The starting design is an antibody Fv, a pair of heavy and light variable domains, modelled against an archaeal DUF4258 domain-containing protein. All structures and shifts in binding described here come from calculation, not experiment.

Target: MDILNKIKSAIIKGNINITDHADTRIVEWDISDDELYDSVLNGQVIEEYTDDKPFPSCLIYGMSNNKYIHSVWAYSEEQDIAVVITVYIPDKNKWIDYKIRK

Starting design: VH: QVQLVQSGAEVKKPGSSVKVSCKTSGGTSKYYIINWVRQAPGQGPEWMGRVVVIFGPPNYAQKFQGRITITADKSTSTAYMELSSLTSEDTAIYYCARGRSRSHDHGFYYWGQGTLVTVSS VL: QSVLTQPPSASGTPGQRVTISCSGSSSNYLIGKMNWYQHLPGTAPKLLMSSDKPASSGVPARFSGSKSGTSASLAISGLRSEDEADYYCASRDISLRTVVFGGGTKLTVL

Computed backbone of the complex, before any changes:
């Protein structure tokens, strides 16, 4: 099962940890937990960070409520838990079609 | 305005089962989580498990694994907790609880009124 | 399994500052926020603090929280008789995907 499907499974089970940094970013961007989860459940991985510590992570792109949402998620195989590292609205000056880094 | 309304108090014999319901009204959260917490006399609260109501798969505290069943009916916004093989040590007030819909924190902002379950012979 | 340890009791006189500690065991991955609940007899527990932030505008400003690692403190300044209650800390245990409550502190206002 790829990392996206594992993260989706964690959302379904409620096995989510939102870091203090991600919580701050969610407030900054006025993104609700529902919007975040919608964007992932209907989203796609656009970058993988397989060397990230303590766990491998990925950048997920998705949409909710006319928002284009980027979220960085780590997944712990050992603990079967998904961790929200950060959340933001992609800057169109830095991203082509919200998905490809310029 | 979120409200959690639980089923009424129950008196049970040892070895039997109890099923407590928790109906949510109000609020706009789609992916809300119902947590089950009990508090026995003279004890601190004890988390039992949770369910994401729209999805249904539960998580259980290891202490209750094997005798707890948490389910949900998303069409009625109702979660259920069933505890089997009851002993007198299961006498407690059972609560359902949840967080806020736009919360980036995970505290239990909303609590049901509690359901007293008394296990006696 | 993670354990959250609180002193079983605390006391103070009206107007004083009281601090209630909460210490986690070092071996489990508790996630960042330590929540505090006030529990009055005959009612459900009430979320008082989410780490250093009050749960609602109804929480008096004299309540404050702090956290360092797996330890946390609830401080009550300007103590009042209505603050007499049981206080519980709680946190998530990531390694077990559970929620853990402390054993509680009975606060007596003398």
């Amino acid at each position: 099962m790829d990392i996206l499907n594992k993260i989706k499974s964690a959302i379904i089970k409620g096995n989510i940890n939102i870091t203090d940094h991600a919580d701050t970013r969610i407030v900054e961007w006025d993104i609700s937990d529902d919007e975040l989860y919608d964007s992932v459940l209907n989203g796609q991985v656009i970058e993988e960070y397989t060397d990230d510590k303590p766990f491998p992570s990925c950048l997920i792109y998705g949409m909710s409520n006319n928002k284009y949402i980027h979220s960085v998620w780590a997944y712990s195989e050992e603990q079967d838990i998904a961790v929200v590292i950060t959340v933001y609205i992609p800057d169109k000056n830095k991203w082509i079609d919200y998905k490809i880094r310029k | 305005q979120v409200q959690l309304v639980q089923s009424g108090a129950e008196v049970k014999k040892p070895g039997s089962s109890v099923k407590v319901s928790c109906k949510t009204s109000g609020g706009t959260s789609k992916y809300y989580i119902i947590n089950w917490v009990r508090q026995a006399p003279g004890q601190g609260p004890e988390w039992m498990g949770r369910v994401v109501v729209i999805f249904g798969p539960p998580n259980y505290a290891q202490k209750f694994q094997g005798r707890i069943t948490i389910t949900a009916d998303k069409s009625t916004s109702t979660a259920y907790m069933e505890l089997s093989s009851l002993t007198s040590e299961d006498t407690a007030i059972y609560y359902c609880a949840r967080g806020r819909s736009r919360s980036h924190d995970h505290g239990f902002y909303y609590w049901g009124q509690g359901t007293l379950v008394t296990v006696s012979s | 399994q993670s354990v959250l340890t609180q002193p079983p009791s605390a006391s103070g006189t009206p107007g004083q500052r009281v601090t209630i500690s909460c210490s986690g065991s070092s071996s489990n991955y508790l996630i960042g926020k330590m929540n505090w609940y006030q529990h009055l007899p005959g009612t459900a527990p009430k979320l008082l603090m989410s780490s250093d932030k009050p749960a609602s505008s109804g929480v008096p400003a004299r309540f404050s929280g702090s956290k360092s690692g797996t330890s946390a403190s609830l401080a009550i300044s300007g103590l009042r008789s209505e603050d007499e209650a049981d206080y519980y800390c709680a946190s998530r245990d990531i390694s077990l995907r559970t929620v853990v409550f402390g054993g509680g502190t009975k606060l007596t206002v003398l």

The prefixes H: and L: mark the binder's heavy and light chains, and target residues have no prefix. Numbering is sequential along each chain and follows no antibody scheme.

CDR-H1 lies against a target helix, where H:K30 forms a salt bridge with D38 and H:Y31 rests on D34, Y37, D38 and L41. In CDR-H2, H:F55 covers I11 and I12 of another helix, while H:R50 and H:N59 hydrogen-bond to the stretch from K13 to N15. CDR-H3 reaches D30 through H:R102 and D23 through H:H104. The light chain adds a salt bridge from L:K33 to D23, and its CDR-L3 meets N15, I16, Q79 and I81.

Each mutant is made from the working design, the most favorable one so far, and is compared with it.

## Mutant 1: H:Y31N

Under H:Y31N, predicted binding to the target is far worse. The tyrosine in CDR-H1 spreads its ring over D34, Y37, D38 and L41, and hydrogen-bonds to D38 and, through the backbone, to D34. With asparagine, the binder cannot be placed on the target with confidence, so there are no new contacts to compare. A small amide probably cannot replace a residue that supplies both a broad packing surface and a far-reaching polar group. H:Y31 stays.

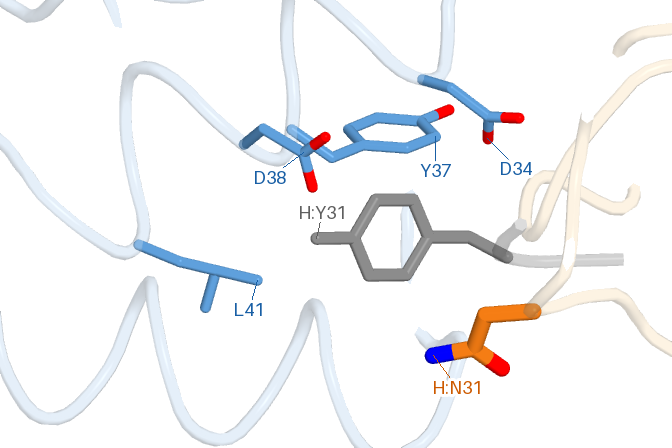
H:Y31N beside target D34, Y37, D38 and L41, with the old side chain in gray, the new one in orange and target residues in blue. The close-ups each come from a single predicted structure, whose polar contacts are dashed; the description keeps to bonds found in a majority of the models.

## Mutant 2: L:S95H

The computed verdict on L:S95H is that binding holds steady. Serine at this CDR-L3 position only grazes Q79, and the larger histidine does the same. The site appears to lie at the rim of the interface, where a ring finds room but little to grip. The change is not kept.

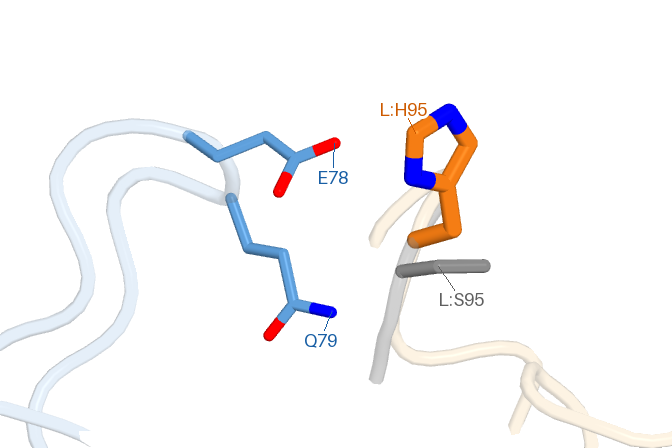
L:S95H near target E78 and Q79.

## Mutant 3: H:V52Y

Calculation indicates that H:V52Y strongly disfavors complex formation. Valine in CDR-H2 lightly brushes the stretch from I11 to G14, whereas tyrosine presses against I12, K13 and G14. Its neighbors lose their hold: H:P57 leaves I12, and the hydrogen bonds from H:R50 to N15 and from H:N59 to the K13 backbone disappear. New contacts from H:R102 to D23 and D33 do not compensate. The ring probably needs more space than this site offers, and valine is retained.

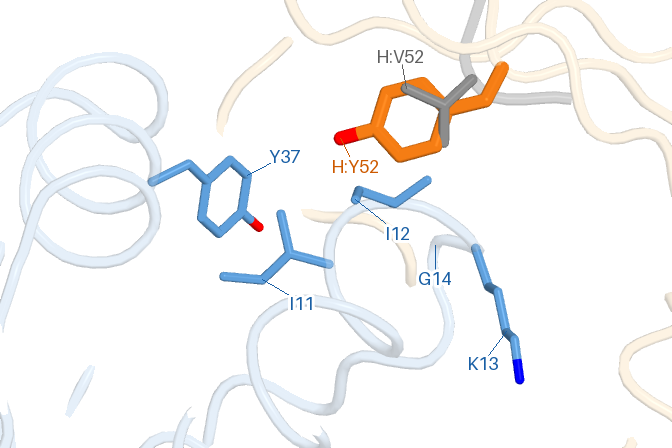
H:V52Y with target I11, I12, K13, G14 and Y37.

## Mutant 4: H:K30F

H:K30F is expected to make the binder far inferior to the working design. Phenylalanine preserves the backbone hydrogen bond to D34 but cannot form lysine's salt bridge with D38. H:Y31 also loses its hydrogen bond to D38, and H:N59 lets go of K13 and N15, although H:R50 gains a bond to K13 and L:K33 a salt bridge with D20. An uncharged ring seems a poor partner for this acidic part of the helix, so lysine remains.

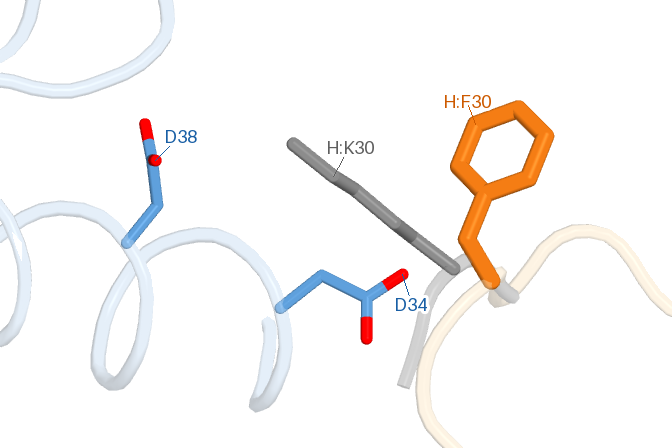
H:K30F beside target D34 and D38.

## Mutant 5: L:I94F

With L:I94F, modelled binding to the target is better. Isoleucine in CDR-L3 rests on I81, while phenylalanine keeps that contact and extends to N17. Both target residues lie in strands, and a flat ring plausibly covers their surface more fully than a branched chain can. L:K33 also gains a salt bridge with D20. This mutant becomes the working design.

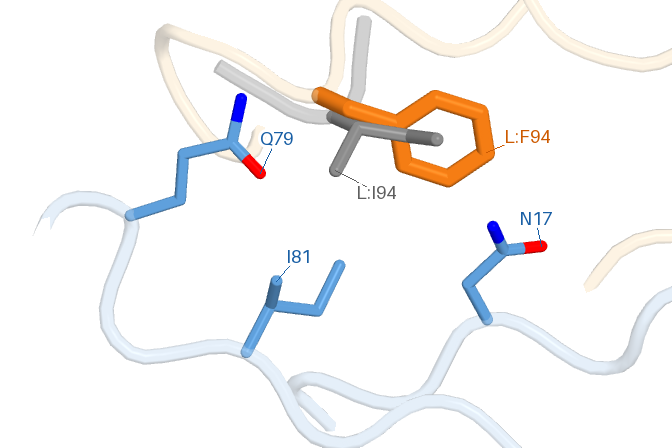
L:I94F with target N17, Q79 and I81.

## Mutant 6: H:V52L

For H:V52L, the predicted verdict is sharply worsened binding. Leucine replaces valine's light touch along I11 to G14 with firmer packing on I12. However, H:P57 again loses I12, and H:R102 loses its salt bridge with D30. Since an aliphatic and an aromatic replacement both fare badly, the likely problem is size: even a modest extension seems to crowd the neighboring contacts. H:V52 is kept.

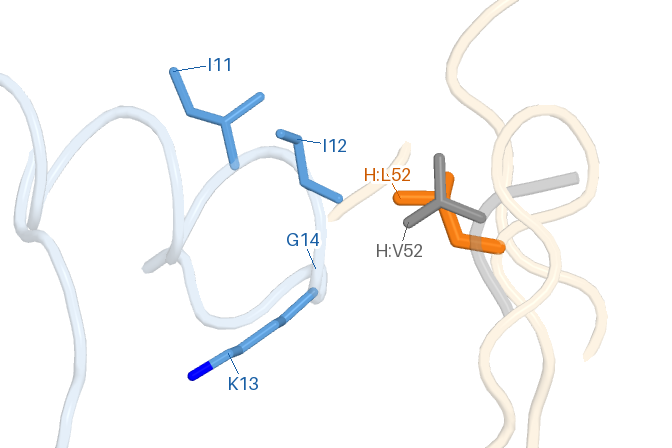
H:V52L against target I11, I12, K13 and G14.

## Mutant 7: H:R102N

The calculations suggest that H:R102N is roughly neutral toward complex formation. Arginine in CDR-H3 forms a salt bridge with D30, whereas asparagine lies against Y37. Either the salt bridge contributes little, as is common for ion pairs exposed to water, or the new packing offsets its loss. The working design keeps arginine.

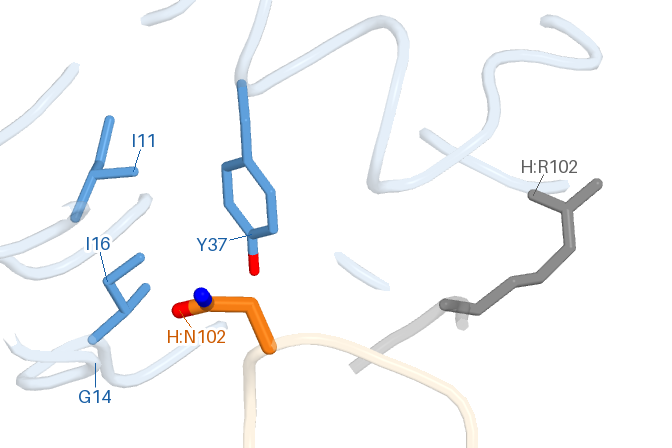
H:R102N near target I11, G14, I16 and Y37, with the old binder superimposed on the new pose.

## Mutant 8: H:S101Y

H:S101Y presumably leaves the binder inferior to the working design in binding the target. Serine in CDR-H3 makes only glancing contact with D33, and tyrosine makes equally faint contact with S32. The ring thus adds bulk without finding a surface to cover, though these contacts do not explain the predicted loss. Serine stays.

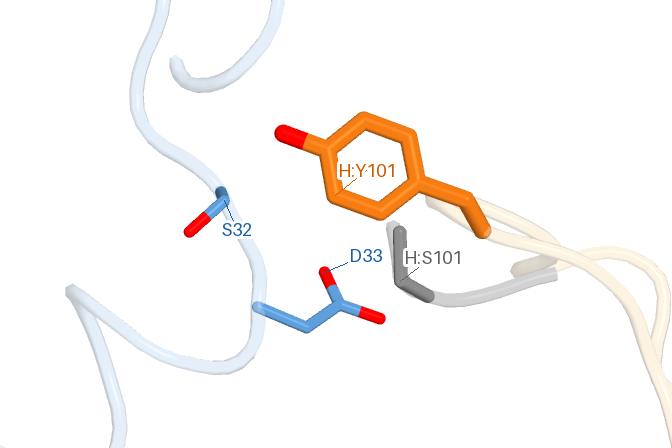
H:S101Y near target S32 and D33.

## Mutant 9: L:K33R

Under L:K33R, computed binding is essentially unaffected. Lysine in CDR-L1 forms salt bridges with D20 and D23, and arginine reproduces them. This acidic patch appears to accept either form of long, positively charged side chain. With nothing gained, lysine is retained.

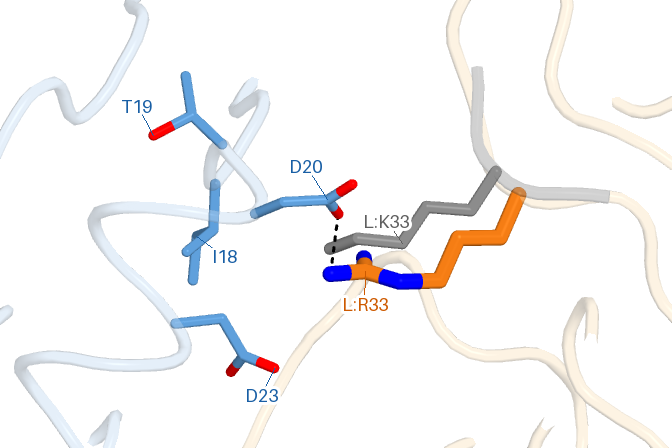
L:K33R with target I18, T19, D20 and D23.

## Mutant 10: H:F55V

The modelled verdict on H:F55V is greatly worsened binding. Phenylalanine in CDR-H2 spans I11 and I12, but valine reaches only I12, and the binder shifts on the target. H:K30 loses its salt bridge with D38, and both H:K30 and H:Y31 lose their backbone bonds to D34. Contacts appear from H:R102 to D38, L:K33 to D23 and L:S51 to D20, without making up the difference. The large ring probably helps seat the whole Fv, and it is kept.

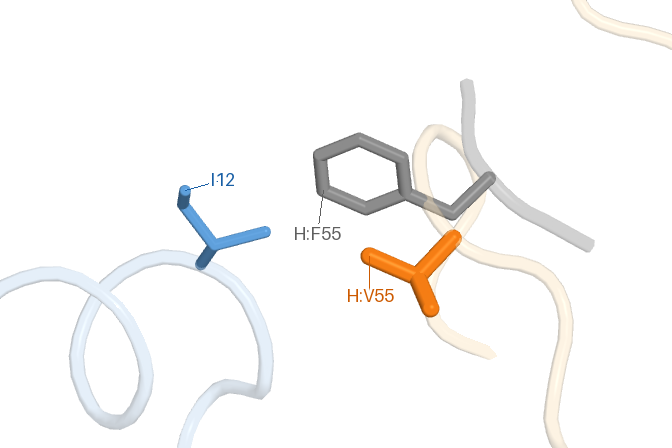
H:F55V beside target I12, with the old binder superimposed on the new pose.

## Mutant 11: H:R102L

Calculation indicates that H:R102L favors complex formation. The side chain gives up arginine's salt bridge with D30 and settles against I16 and Y37. Elsewhere H:S101 gains a hydrogen bond to D33, H:R50 bonds to the K13 backbone and H:V52 packs against K13, while L:K33 loses its salt bridge with D23.

Asparagine also reaches Y37 but brings no predicted gain, so removing the charge is apparently not enough. The advantage more likely comes from placing a nonpolar side chain on a largely hydrophobic patch. The working design now carries L:I94F + H:R102L.

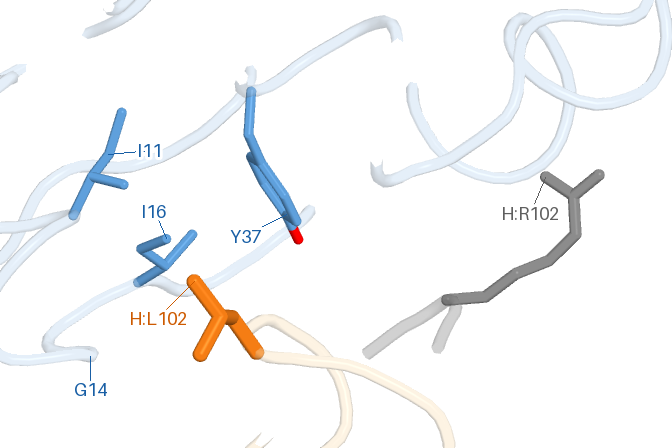
H:R102L with target I11, G14, I16 and Y37, the old binder overlaid on the new pose.

## Mutant 12: L:R92W

L:R92W is predicted to leave the binder on par with the working design. At this stage the CDR-L3 arginine hydrogen-bonds to the G14 backbone, whereas tryptophan merely skims N15. H:S103 also loses a backbone hydrogen bond to Y37. These bonds seem dispensable, though the contacts do not show what, if anything, offsets them. The change is set aside.

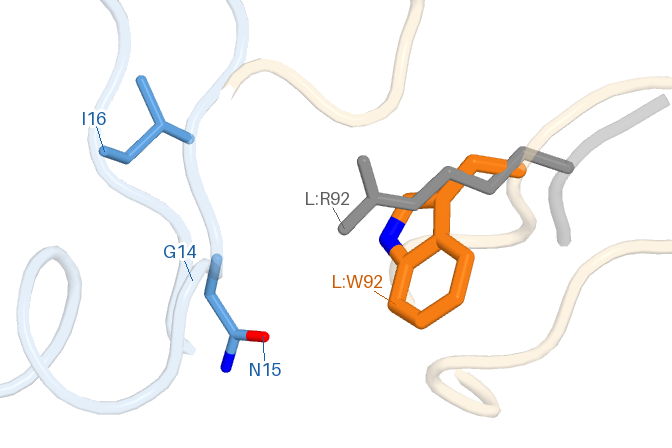
L:R92W near target G14, N15 and I16.

## Mutant 13: H:H104A

Under H:H104A, binding to the target is predicted to be better. Histidine in CDR-H3 lies against I18 and hydrogen-bonds to D23. Alanine instead touches N15 and forms a backbone-to-backbone hydrogen bond with I16. H:R100 now packs against I18, and H:S101 both touches and hydrogen-bonds to Y37, while the bonds from H:S103 to Y37 and from L:R97 to Q79 are lost.

Removing the ring probably lets the loop approach the target strand closely enough for their main chains to pair. The change joins the working design.

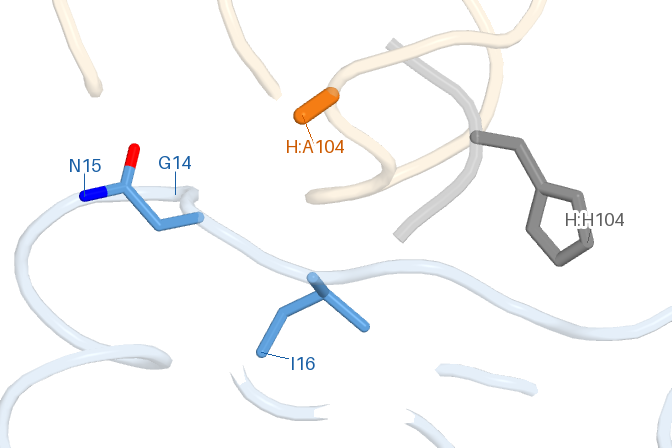
H:H104A beside target G14, N15 and I16, with the old binder superimposed on the new pose.

## Mutant 14: H:S103K

The computed verdict on H:S103K is worsened binding. Lysine keeps serine's contact with I18 and adds salt bridges with D23 and D33. Those aspartates are already paired with H:R100, however, which now loses them along with its packing on I18. A new salt bridge from L:K33 to D20 does not recover the loss. The lysine appears to displace a neighboring arginine that suits the site better, so serine remains.

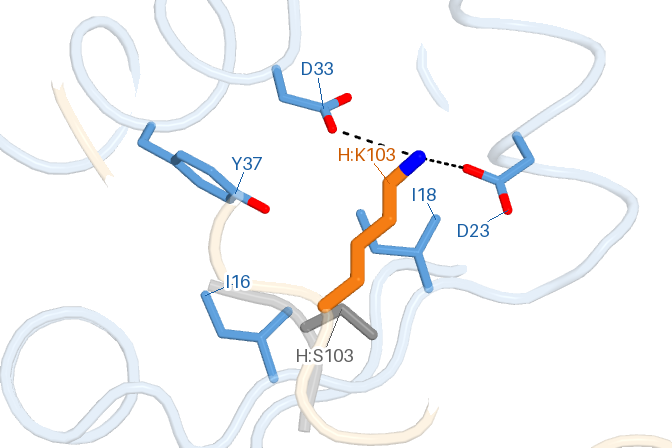
H:S103K among target I16, I18, D23, D33 and Y37.

## Mutant 15: H:D105N

According to the calculations, H:D105N is about neutral toward complex formation. Aspartate in CDR-H3 is only in faint contact with I16 and N17. Asparagine, whose amide can donate hydrogen bonds, bonds to N17 and the I18 backbone and also packs against N17. Meanwhile L:K33 trades its bond to the I18 backbone for a salt bridge with D20, and L:K53 loses its salt bridge with D23. Gains and losses seem to cancel, and aspartate is retained.

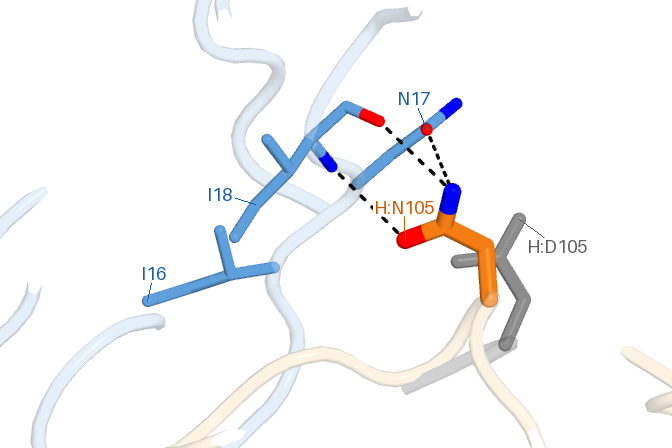
H:D105N with target I16, N17 and I18.

## The resulting design

The best design overall carries L:I94F + H:R102L + H:H104A. It is predicted to bind far better than the starting design, and its interface is modelled with confidence.

Final design: VH: QVQLVQSGAEVKKPGSSVKVSCKTSGGTSKYYIINWVRQAPGQGPEWMGRVVVIFGPPNYAQKFQGRITITADKSTSTAYMELSSLTSEDTAIYYCARGRSLSADHGFYYWGQGTLVTVSS VL: QSVLTQPPSASGTPGQRVTISCSGSSSNYLIGKMNWYQHLPGTAPKLLMSSDKPASSGVPARFSGSKSGTSASLAISGLRSEDEADYYCASRDFSLRTVVFGGGTKLTVL

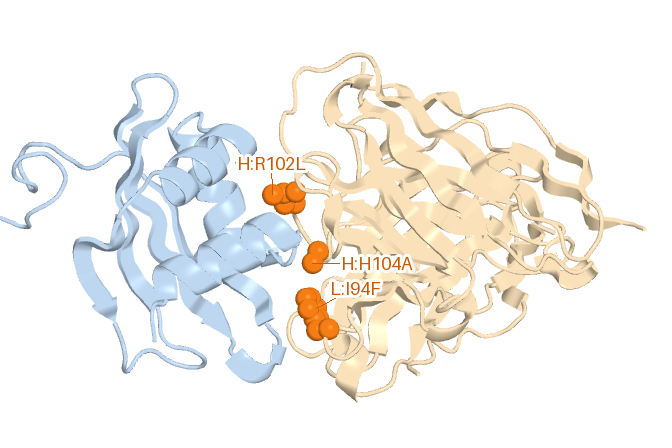
The whole final complex, with the target in pale blue, the binder in pale orange and the side chains that differ from the start as orange spheres.

## What the target asks of a binder

The predictions favor an interface anchored by the heavy chain. The helix bearing D34, Y37 and D38 is well served by a positive charge at H:30 and a tyrosine at H:31. The I11 and I12 patch calls for a large hydrophobic side chain at H:55, with a compact valine nearby at H:52.

In CDR-H3, they favor leucine at H:102, which ends up against I11 and Y37, and alanine at H:104, where the backbone pairs with I16. Small serines at H:101 and H:103 suit this close fit, while H:R100 engages D23 and D33. The light chain benefits from an aromatic ring at L:94 over I81. The changes tried at L:33, L:92, L:95 and H:105 make little predicted difference.

The predictions argue against shrinking H:Y31 or H:F55, removing the charge of H:K30, adding bulk at H:52 or H:101, and placing a lysine at H:103, where it competes for aspartates that already have a partner.